A binder for this site has to solve two chemical problems at once: satisfying the backbone hydrogen bonds of an exposed β-strand, and covering the helices on either side, where hydrophobic side chains lie close to charged ones. The target is an alpha/beta fold hydrolase from Gammaproteobacteria, possibly a single domain of it, and the binder is a 67-residue miniprotein. All structures and binding effects here are inferred by computation rather than observed.

Target sequence: MQPNYSVVTRNNVTIHGSGSNVIMLAHGFGCDQQMWCHLLPYLVEKYKVVLFDYVGCGASDYSAYDTNRYATLDGYAQDVLDICEALNLKDVIFVGHSVSSMIGMRAAIQ

Starting binder: DRDFEPFRAARVDAGDDPRVFYRRIAESIVRLARSPPTRNRRGIRLRVIGVFFRDGRAAVAAFRALN

Computed backbone of the complex, before any changes:
Amino acid sequence: MQPNYSVVTRNNVTIHGSGSNVIMLAHGFGCDQQMWCHLLPYLVEKYKVVLFDYVGCGASDYSAYDTNRYATLDGYAQDVLDICEALNLKDVIFVGHSVSSMIGMRAAIQ
Amino acid sequence: DRDFEPFRAARVDAGDDPRVFYRRIAESIVRLARSPPTRNRRGIRLRVIGVFFRDGRAAVAAFRALN
Repeated sequence: MQPNYSVVTRNNVTIHGSGSNVIMLAHGFGCDQQMWCHLLPYLVEKYKVVLFDYVGCGASDYSAYDTNRYATLDGYAQDVLDICEALNLKDVIFVGHSVSSMIGMRAAIQ
Repeated sequence: DRDFEPFRAARVDAGDDPRVFYRRIAESIVRLARSPPTRNRRGIRLRVIGVFFRDGRAAVAAFRALN
């Protein structure tokens, strides 16, 4: 068995558009990345747009759920940073719907 | 906790055309993305923007760290 685990698979990361400026769109609770479908066309013209599903949502790897890690928003914030590292993103515009704005704020100070 | 505060915001009304609504939200995100980033311990700089939908309207807000 392979011991390593892809963050891209864990969070069902998808990349749309191209360019050096990166926007990450983070869905709210009870949603998945599909909620951004109507906004995406207006961003991909100039930005690389990264979508993902939080663990337990959409097409994420539900088996990655960890009661300790996801007991607070900090676990979801760690996952956001894991995605950034996996994609080698160092400067990101993080757009969060509702609770995901709080997750983004947590990620920004970790 | 006083980690972040909103410091710039925009409101967007749906109007008659949903395409105009989403275009204006995108324009607001881009405009507010000129805000100062926050760098974390992993060396990743984040500009944090919230989007909030209600009753055919959206609020778009940029957040900054309290330092």

In the starting model, the binder's third strand pairs with the target's strand from K90 to S98. The binder's first helix lies against target H38, L39, Y42 and L43, while its sheet covers the target helix bearing M105, A108 and I109. Substitutions always refer to the binder. Each mutant is built on and compared with the best design so far, called the reference, which is initially the starting binder.

We begin with R45→K and I49→A, both in the pairing strand, where R45 rests against target D91 and I49 against target V95. The predicted verdict is neutral for binding, so the reference stays. Both positions keep their backbone hydrogen bonds, although alanine no longer reaches V95. Those bonds need no particular side chain, which may explain the tolerance.

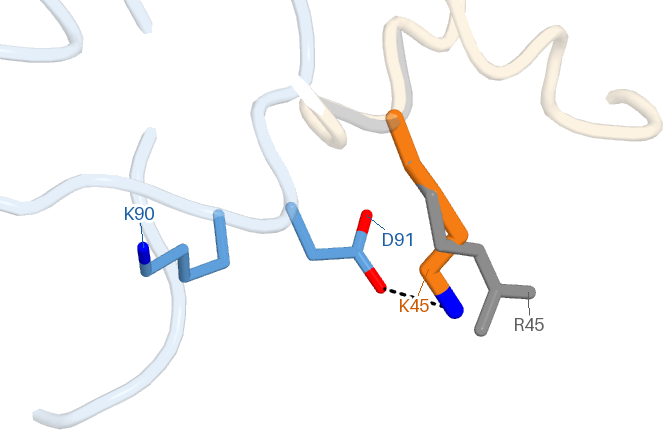
R45→K beside target K90 and D91, with the old side chain in gray, the new one in orange and target residues in blue. These views use one predicted model apiece and draw its polar contacts as dashes; the text counts only contacts that most of the models share.

The next mutant combines A26→E with I49→F. A26 sits in the first helix against target Y42 and L43, and I49 touches target V95. The modelled bond with the target is much weaker than in the reference. F49 still meets V95, but E26 gives up the alanine's contacts for a salt bridge with target K46. A charged side chain may fit this close hydrophobic spot poorly, though the bulkier F49 could share the blame.

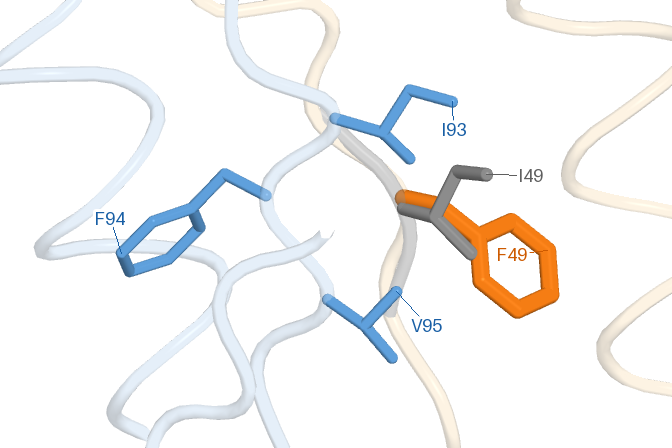
I49→F near target I93, F94 and V95.

R41→A and I44→V shorten a loop residue that bonds through its backbone to target Q110 and a strand residue that touches target C84. The pair is predicted to diminish affinity. A41 lies against target L81, A108 and Q110 without that backbone bond, and V44 touches target C84 and K90. Binder F4 also leaves target M105 and I109, suggesting that the cost spreads beyond the substituted sites.

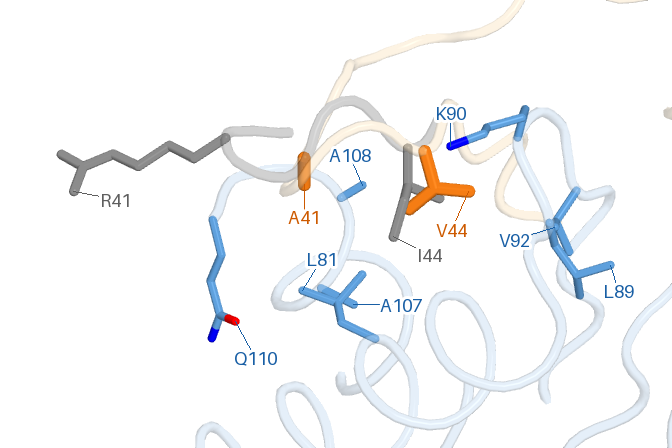
I44→V and R41→A among target L81, K90, V92, A108 and Q110.

Now take R23→M and R41→K. R23 lies on target Y42, and R41 on target Q110. Interaction with the target is expected to be essentially unaffected. Both replacements preserve the old contacts, probably because their long aliphatic stems can stand in for arginine's.

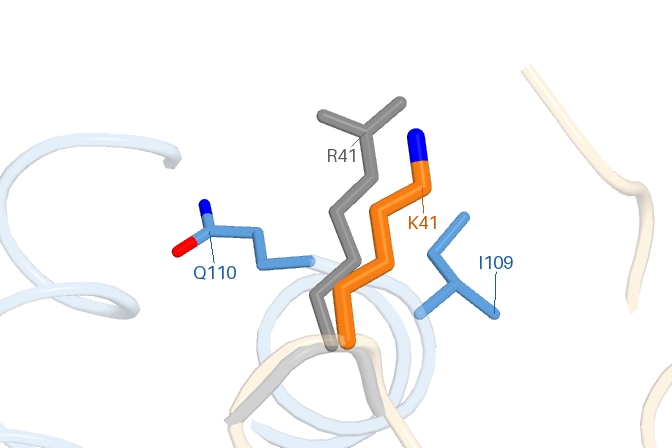
R41→K beside target I109 and Q110.

R42→K comes with G43→S. In the binder's loop, R42 forms salt bridges with target D82 and E85, hydrogen-bonds to Q78 and touches L81, while G43 only grazes target K90. The computed effect on binding is neutral. K42 turns to bond with the backbone of target Q110, and S43 stays peripheral. Exposed salt bridges compete with water, which may be why these can be spared.

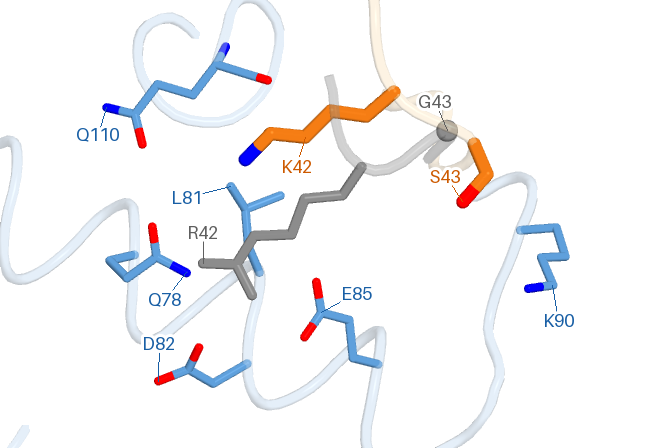
R42→K and G43→S with target Q78, D82, E85, K90 and Q110.

I44→E and F52→L alter opposite ends of the pairing strand, where I44 meets target C84 and F52 meets target S98. This mutant's predicted hold is weaker than the reference's. E44 finds no lasting partner, and L52 only brushes target H97 and S98. Lost packing at either end could account for the result.

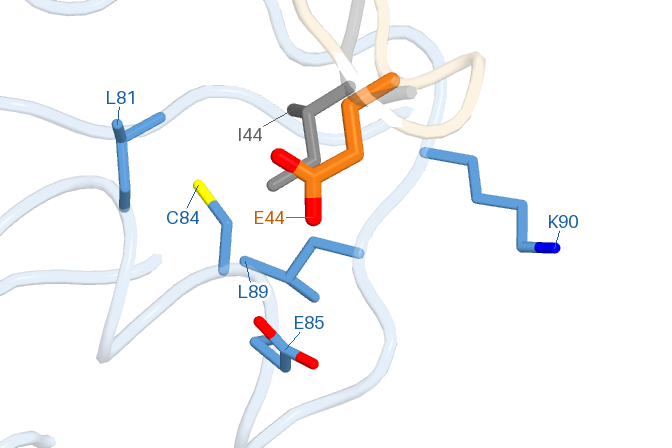
I44→E near target L81, C84, E85, L89 and K90.

In the I25→T, R47→F mutant, the old helix residue touches target L39, and the old strand residue covers target I93 while forming a salt bridge with D91. Predicted affinity falls sharply. T25 still touches L39, but F47 keeps only its backbone bonds, and the binder's helix loses contact with target L43 and Y47. Arginine plausibly suits position 47 by offering both a nonpolar stem and a charged tip, although the more polar T25 may also hurt.

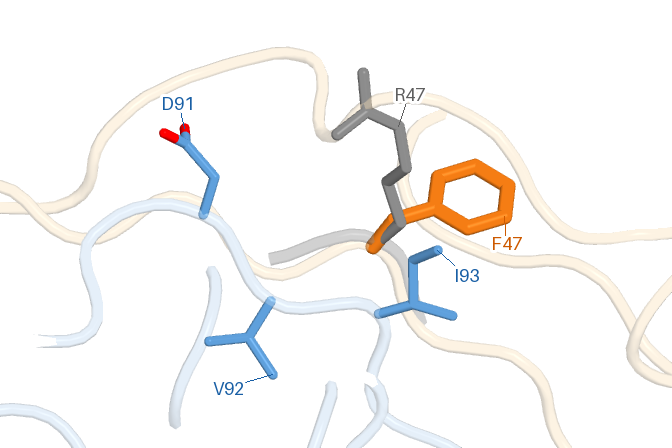
R47→F beside target D91, V92 and I93.

R42→N and G43→Y return to the arginine that engages target Q78, L81, D82 and E85, and the glycine near target K90. The models leave the interaction about as favourable as before. N42 and Y43 hardly touch the target, which again suggests that the salt bridges here add little.

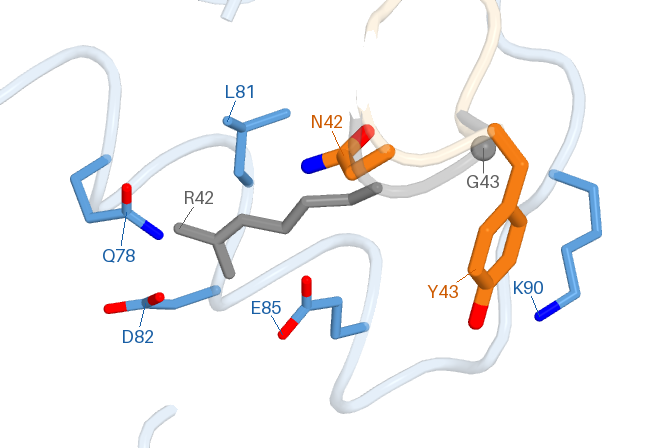
R42→N and G43→Y near target Q78, D82, E85 and K90.

R23→S and R45→L remove the arginines resting on target Y42 and D91, respectively. The prediction is neutral for binding. S23 still touches Y42, and L45 keeps both the D91 contact and the strand pairing. Neither position appears to need a positive charge.

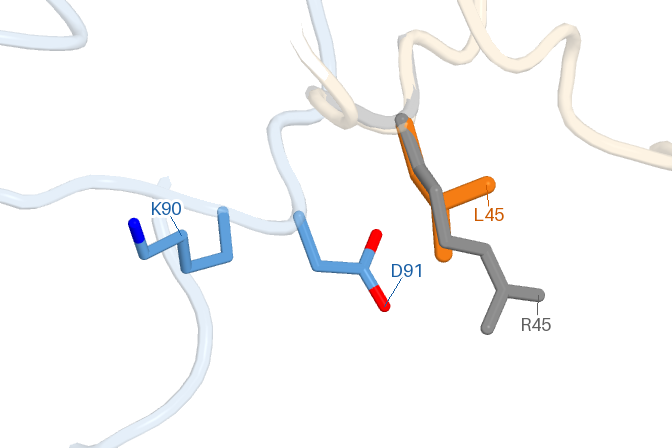
R45→L beside target K90 and D91.

R39→E and R41→E reverse the charges of a second-strand residue that skims target A108 and the loop residue bonded to target Q110. The computed association is weaker than in the reference. Local contacts are unchanged and so do not explain the loss. Farther away, binder F4 slips off target M105 and I109, and binder A26 off target L43. The added negative charge may be unwelcome near the target's acidic residues.

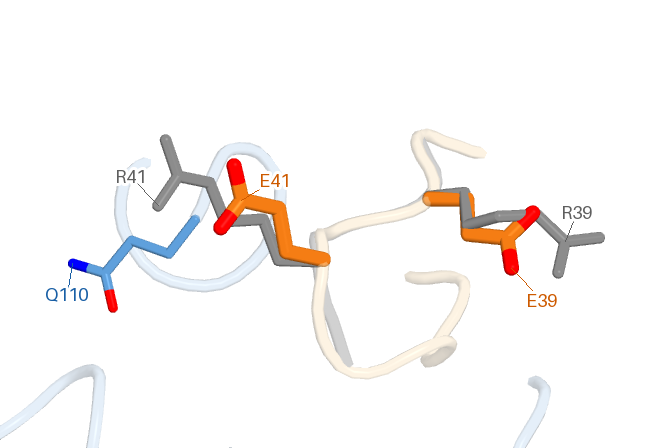
R41→E and R39→E with target Q110.

Next come D1→S, at a terminus with no persistent target contact, and F63→Y, in the fourth strand against target M105. Together they are predicted to enhance affinity, and this mutant becomes the reference. Y63 touches M105 just as phenylalanine did, and S1 remains free, so the contacts offer no explanation and neither substitution can claim the gain alone.

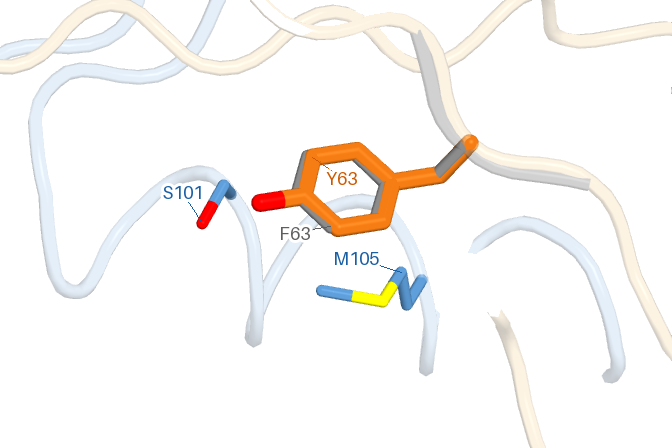
F63→Y beside target S101 and M105.

On this background, F4→L is paired with T38→V. F4, in the first strand, spans target M105, A108 and I109, and T38 touches target A108. Interaction is predicted to be strongly disfavoured, and the reference stands. Neither new residue holds a steady contact, and binder Y63 moves from target M105 to H38. The broad aromatic ring, perhaps helped by threonine, seems to seat the sheet on this helix.

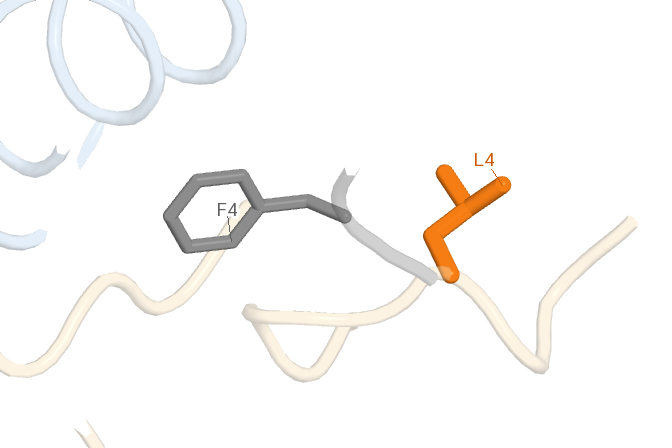
F4→L, with the old binder overlaid on the new pose and no target residue near enough to draw.

L46→I and F52→H change the leucine facing target V92, A107 and A108, and the ring on target S98. The modelled verdict is neutral, so neither is kept. I46 loses V92 but retains both alanines, and H52 still lies on S98. Similar size and shape probably make both acceptable.

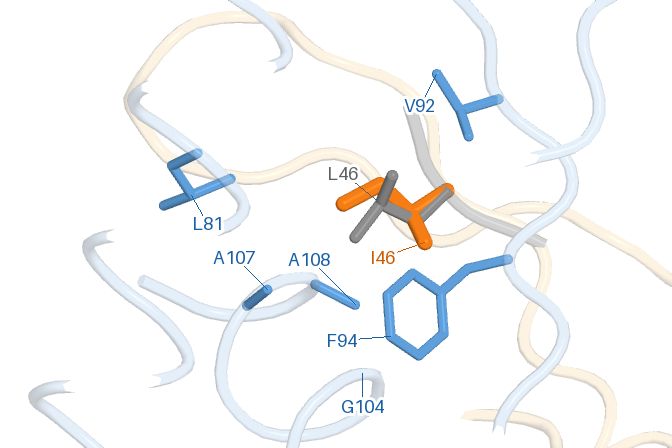
L46→I among target L81, V92, F94, A107 and A108.

T38→I is then combined with R42→N, replacing the threonine on target A108 and the arginine paired with target D82 and E85. The predicted bond is far weaker than the reference's. I38 touches target M105 as well as A108, while binder F4 loses A108 and N42 moves to target Q110. Since R42→N was tolerated earlier, suspicion falls on isoleucine disturbing the packing around F4, though it is not tested alone.

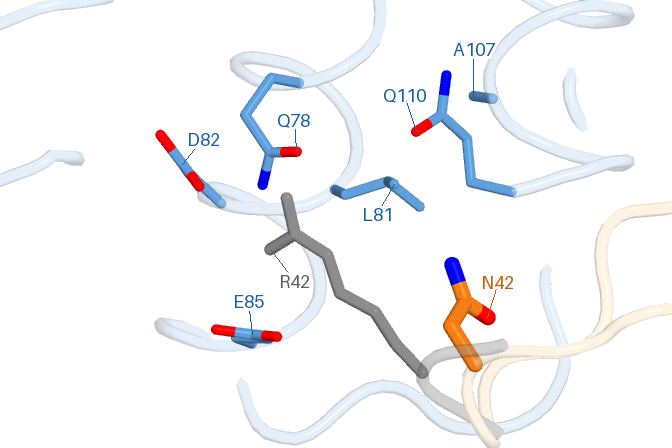
R42→N near target Q78, L81, D82, E85 and Q110.

V60→L changes a fourth-strand residue with no stable target contact, and Y63→F restores the original ring on target M105. Computed affinity stays about level, and the reference keeps V60 and Y63. L60 remains out of contact and F63 still meets M105. The tyrosine hydroxyl therefore looks dispensable, which cautions against crediting it with the earlier gain.

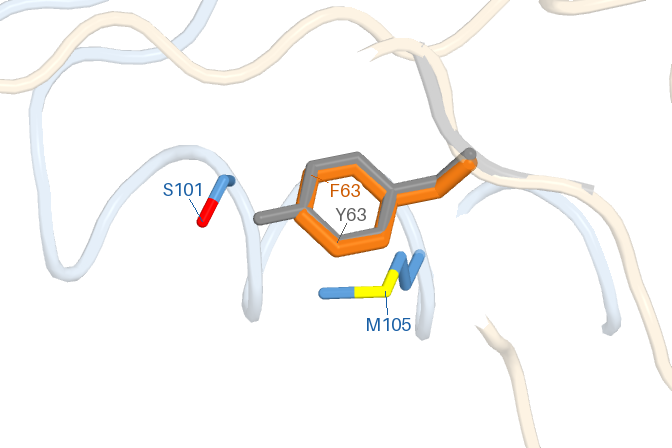
Y63→F beside target S101 and M105.

Consider Y22→F with V51→S. Y22 lies across target H38, L39 and Y42, and V51 bonds through its backbone to target G96 and S98. Binding is expected to be heavily disfavoured. The binder shifts, F22 loses Y42, and binder F4 loses target A108 and I109, even though S51 keeps its pairing and adds a bond to target H97. Either the tyrosine hydroxyl or valine's preference for strands may help fix the original pose.

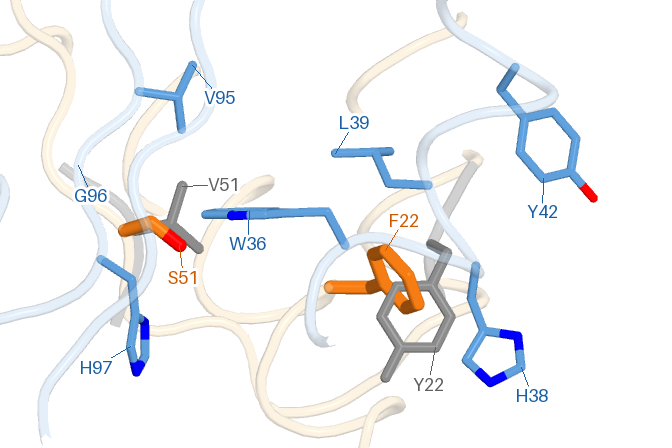
V51→S and Y22→F with target H38, L39, Y42, G96 and H97.

F4→N and Y22→Q put amides in place of the rings covering target M105, A108 and I109 on one side and H38, L39 and Y42 on the other. The prediction is strongly destabilizing for binding. The binder changes position, N4 makes no lasting contact, and Q22 hydrogen-bonds to target E45 and the backbone of Y42. These polar bonds apparently cannot repay the loss of aromatic packing.

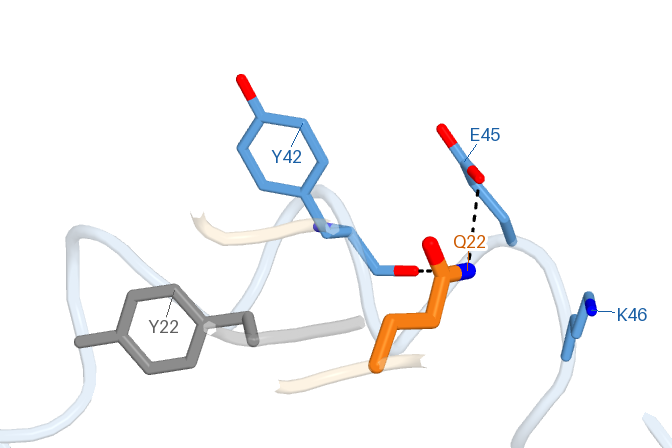
Y22→Q near target Y42, E45 and K46, with the old binder overlaid on the new pose.

F4→L appears again with I29→F, shrinking the side chain on target M105, A108 and I109 and enlarging the helix residue on target V95. The modelled grip is much weaker than in the reference. L4 reaches only I109, and F29 leaves V95 to graze target Y47. Every replacement of F4 has accompanied a large predicted loss, which implicates its ring, although each came with another substitution.

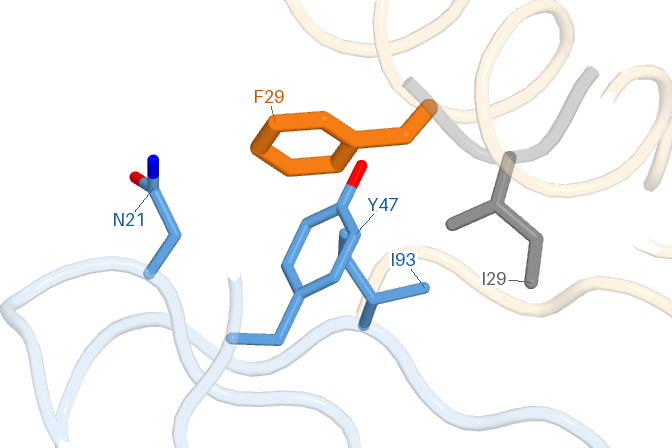
I29→F near target N21, Y47 and I93, with the old binder overlaid on the new pose.

D3→S and L46→F change a loop residue with no steady target contact and the strand leucine facing target V92, A107 and A108. The pair is predicted to enhance affinity and becomes the reference. F46 gives up V92 but keeps both alanines and reaches target V80, L81 and F94, while S3 stays out of contact. The ring probably fills the hydrophobic space between the target's strand and helices better than leucine or isoleucine, though removing the aspartate may contribute.

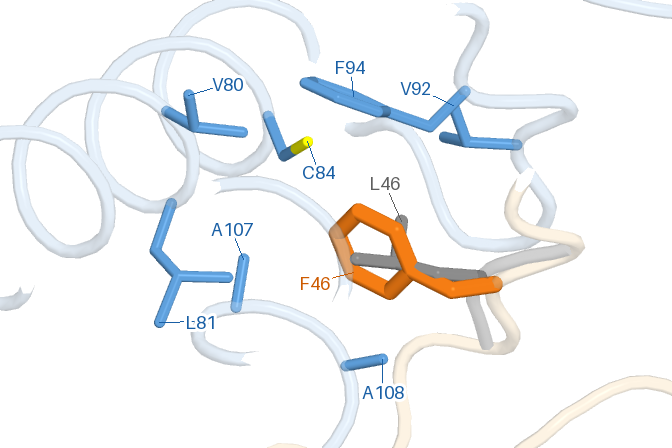
L46→F among target V80, L81, V92, F94, A107 and A108.

This mutant is the best design overall, carrying D1→S, D3→S, L46→F and F63→Y. It has a confidently modelled interface and is predicted to bind better than the starting binder.

Final binder: SRSFEPFRAARVDAGDDPRVFYRRIAESIVRLARSPPTRNRRGIRFRVIGVFFRDGRAAVAAYRALN

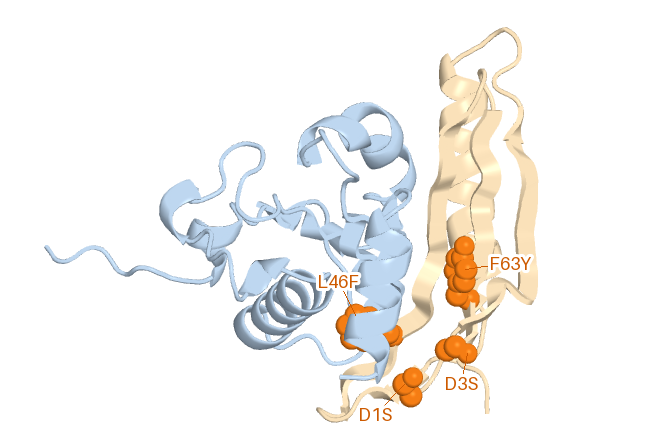
The final complex, with the target in pale blue, the binder in pale orange and side chains that differ from the start as orange spheres.

For this target, the predictions favour a binder strand that pairs through positions 45, 47, 49 and 51, supported by hydrophobic packing on both sides. On one side, they favour phenylalanine at 46 reaching target V80, L81 and F94, phenylalanine at 4 over target M105, A108 and I109, threonine at 38, and either phenylalanine or tyrosine at 63. On the other, they favour tyrosine at 22, a small alanine at 26 against target Y42 and L43, and isoleucines at 25 and 29. Arginine at 47 beside target D91, isoleucine at 44 and valine at 51 are also worth keeping, while binder positions 23, 42, 43 and 45 accept varied side chains.

The models argue against shrinking the rings at 4 and 22, enlarging 29, making 38 hydrophobic, or placing glutamate at 26, 39, 41 or 44. Both predicted gains also remove an aspartate near the binder's N-terminus, so less negative charge there may help. Because every mutant carries paired substitutions, each of these preferences remains an inference.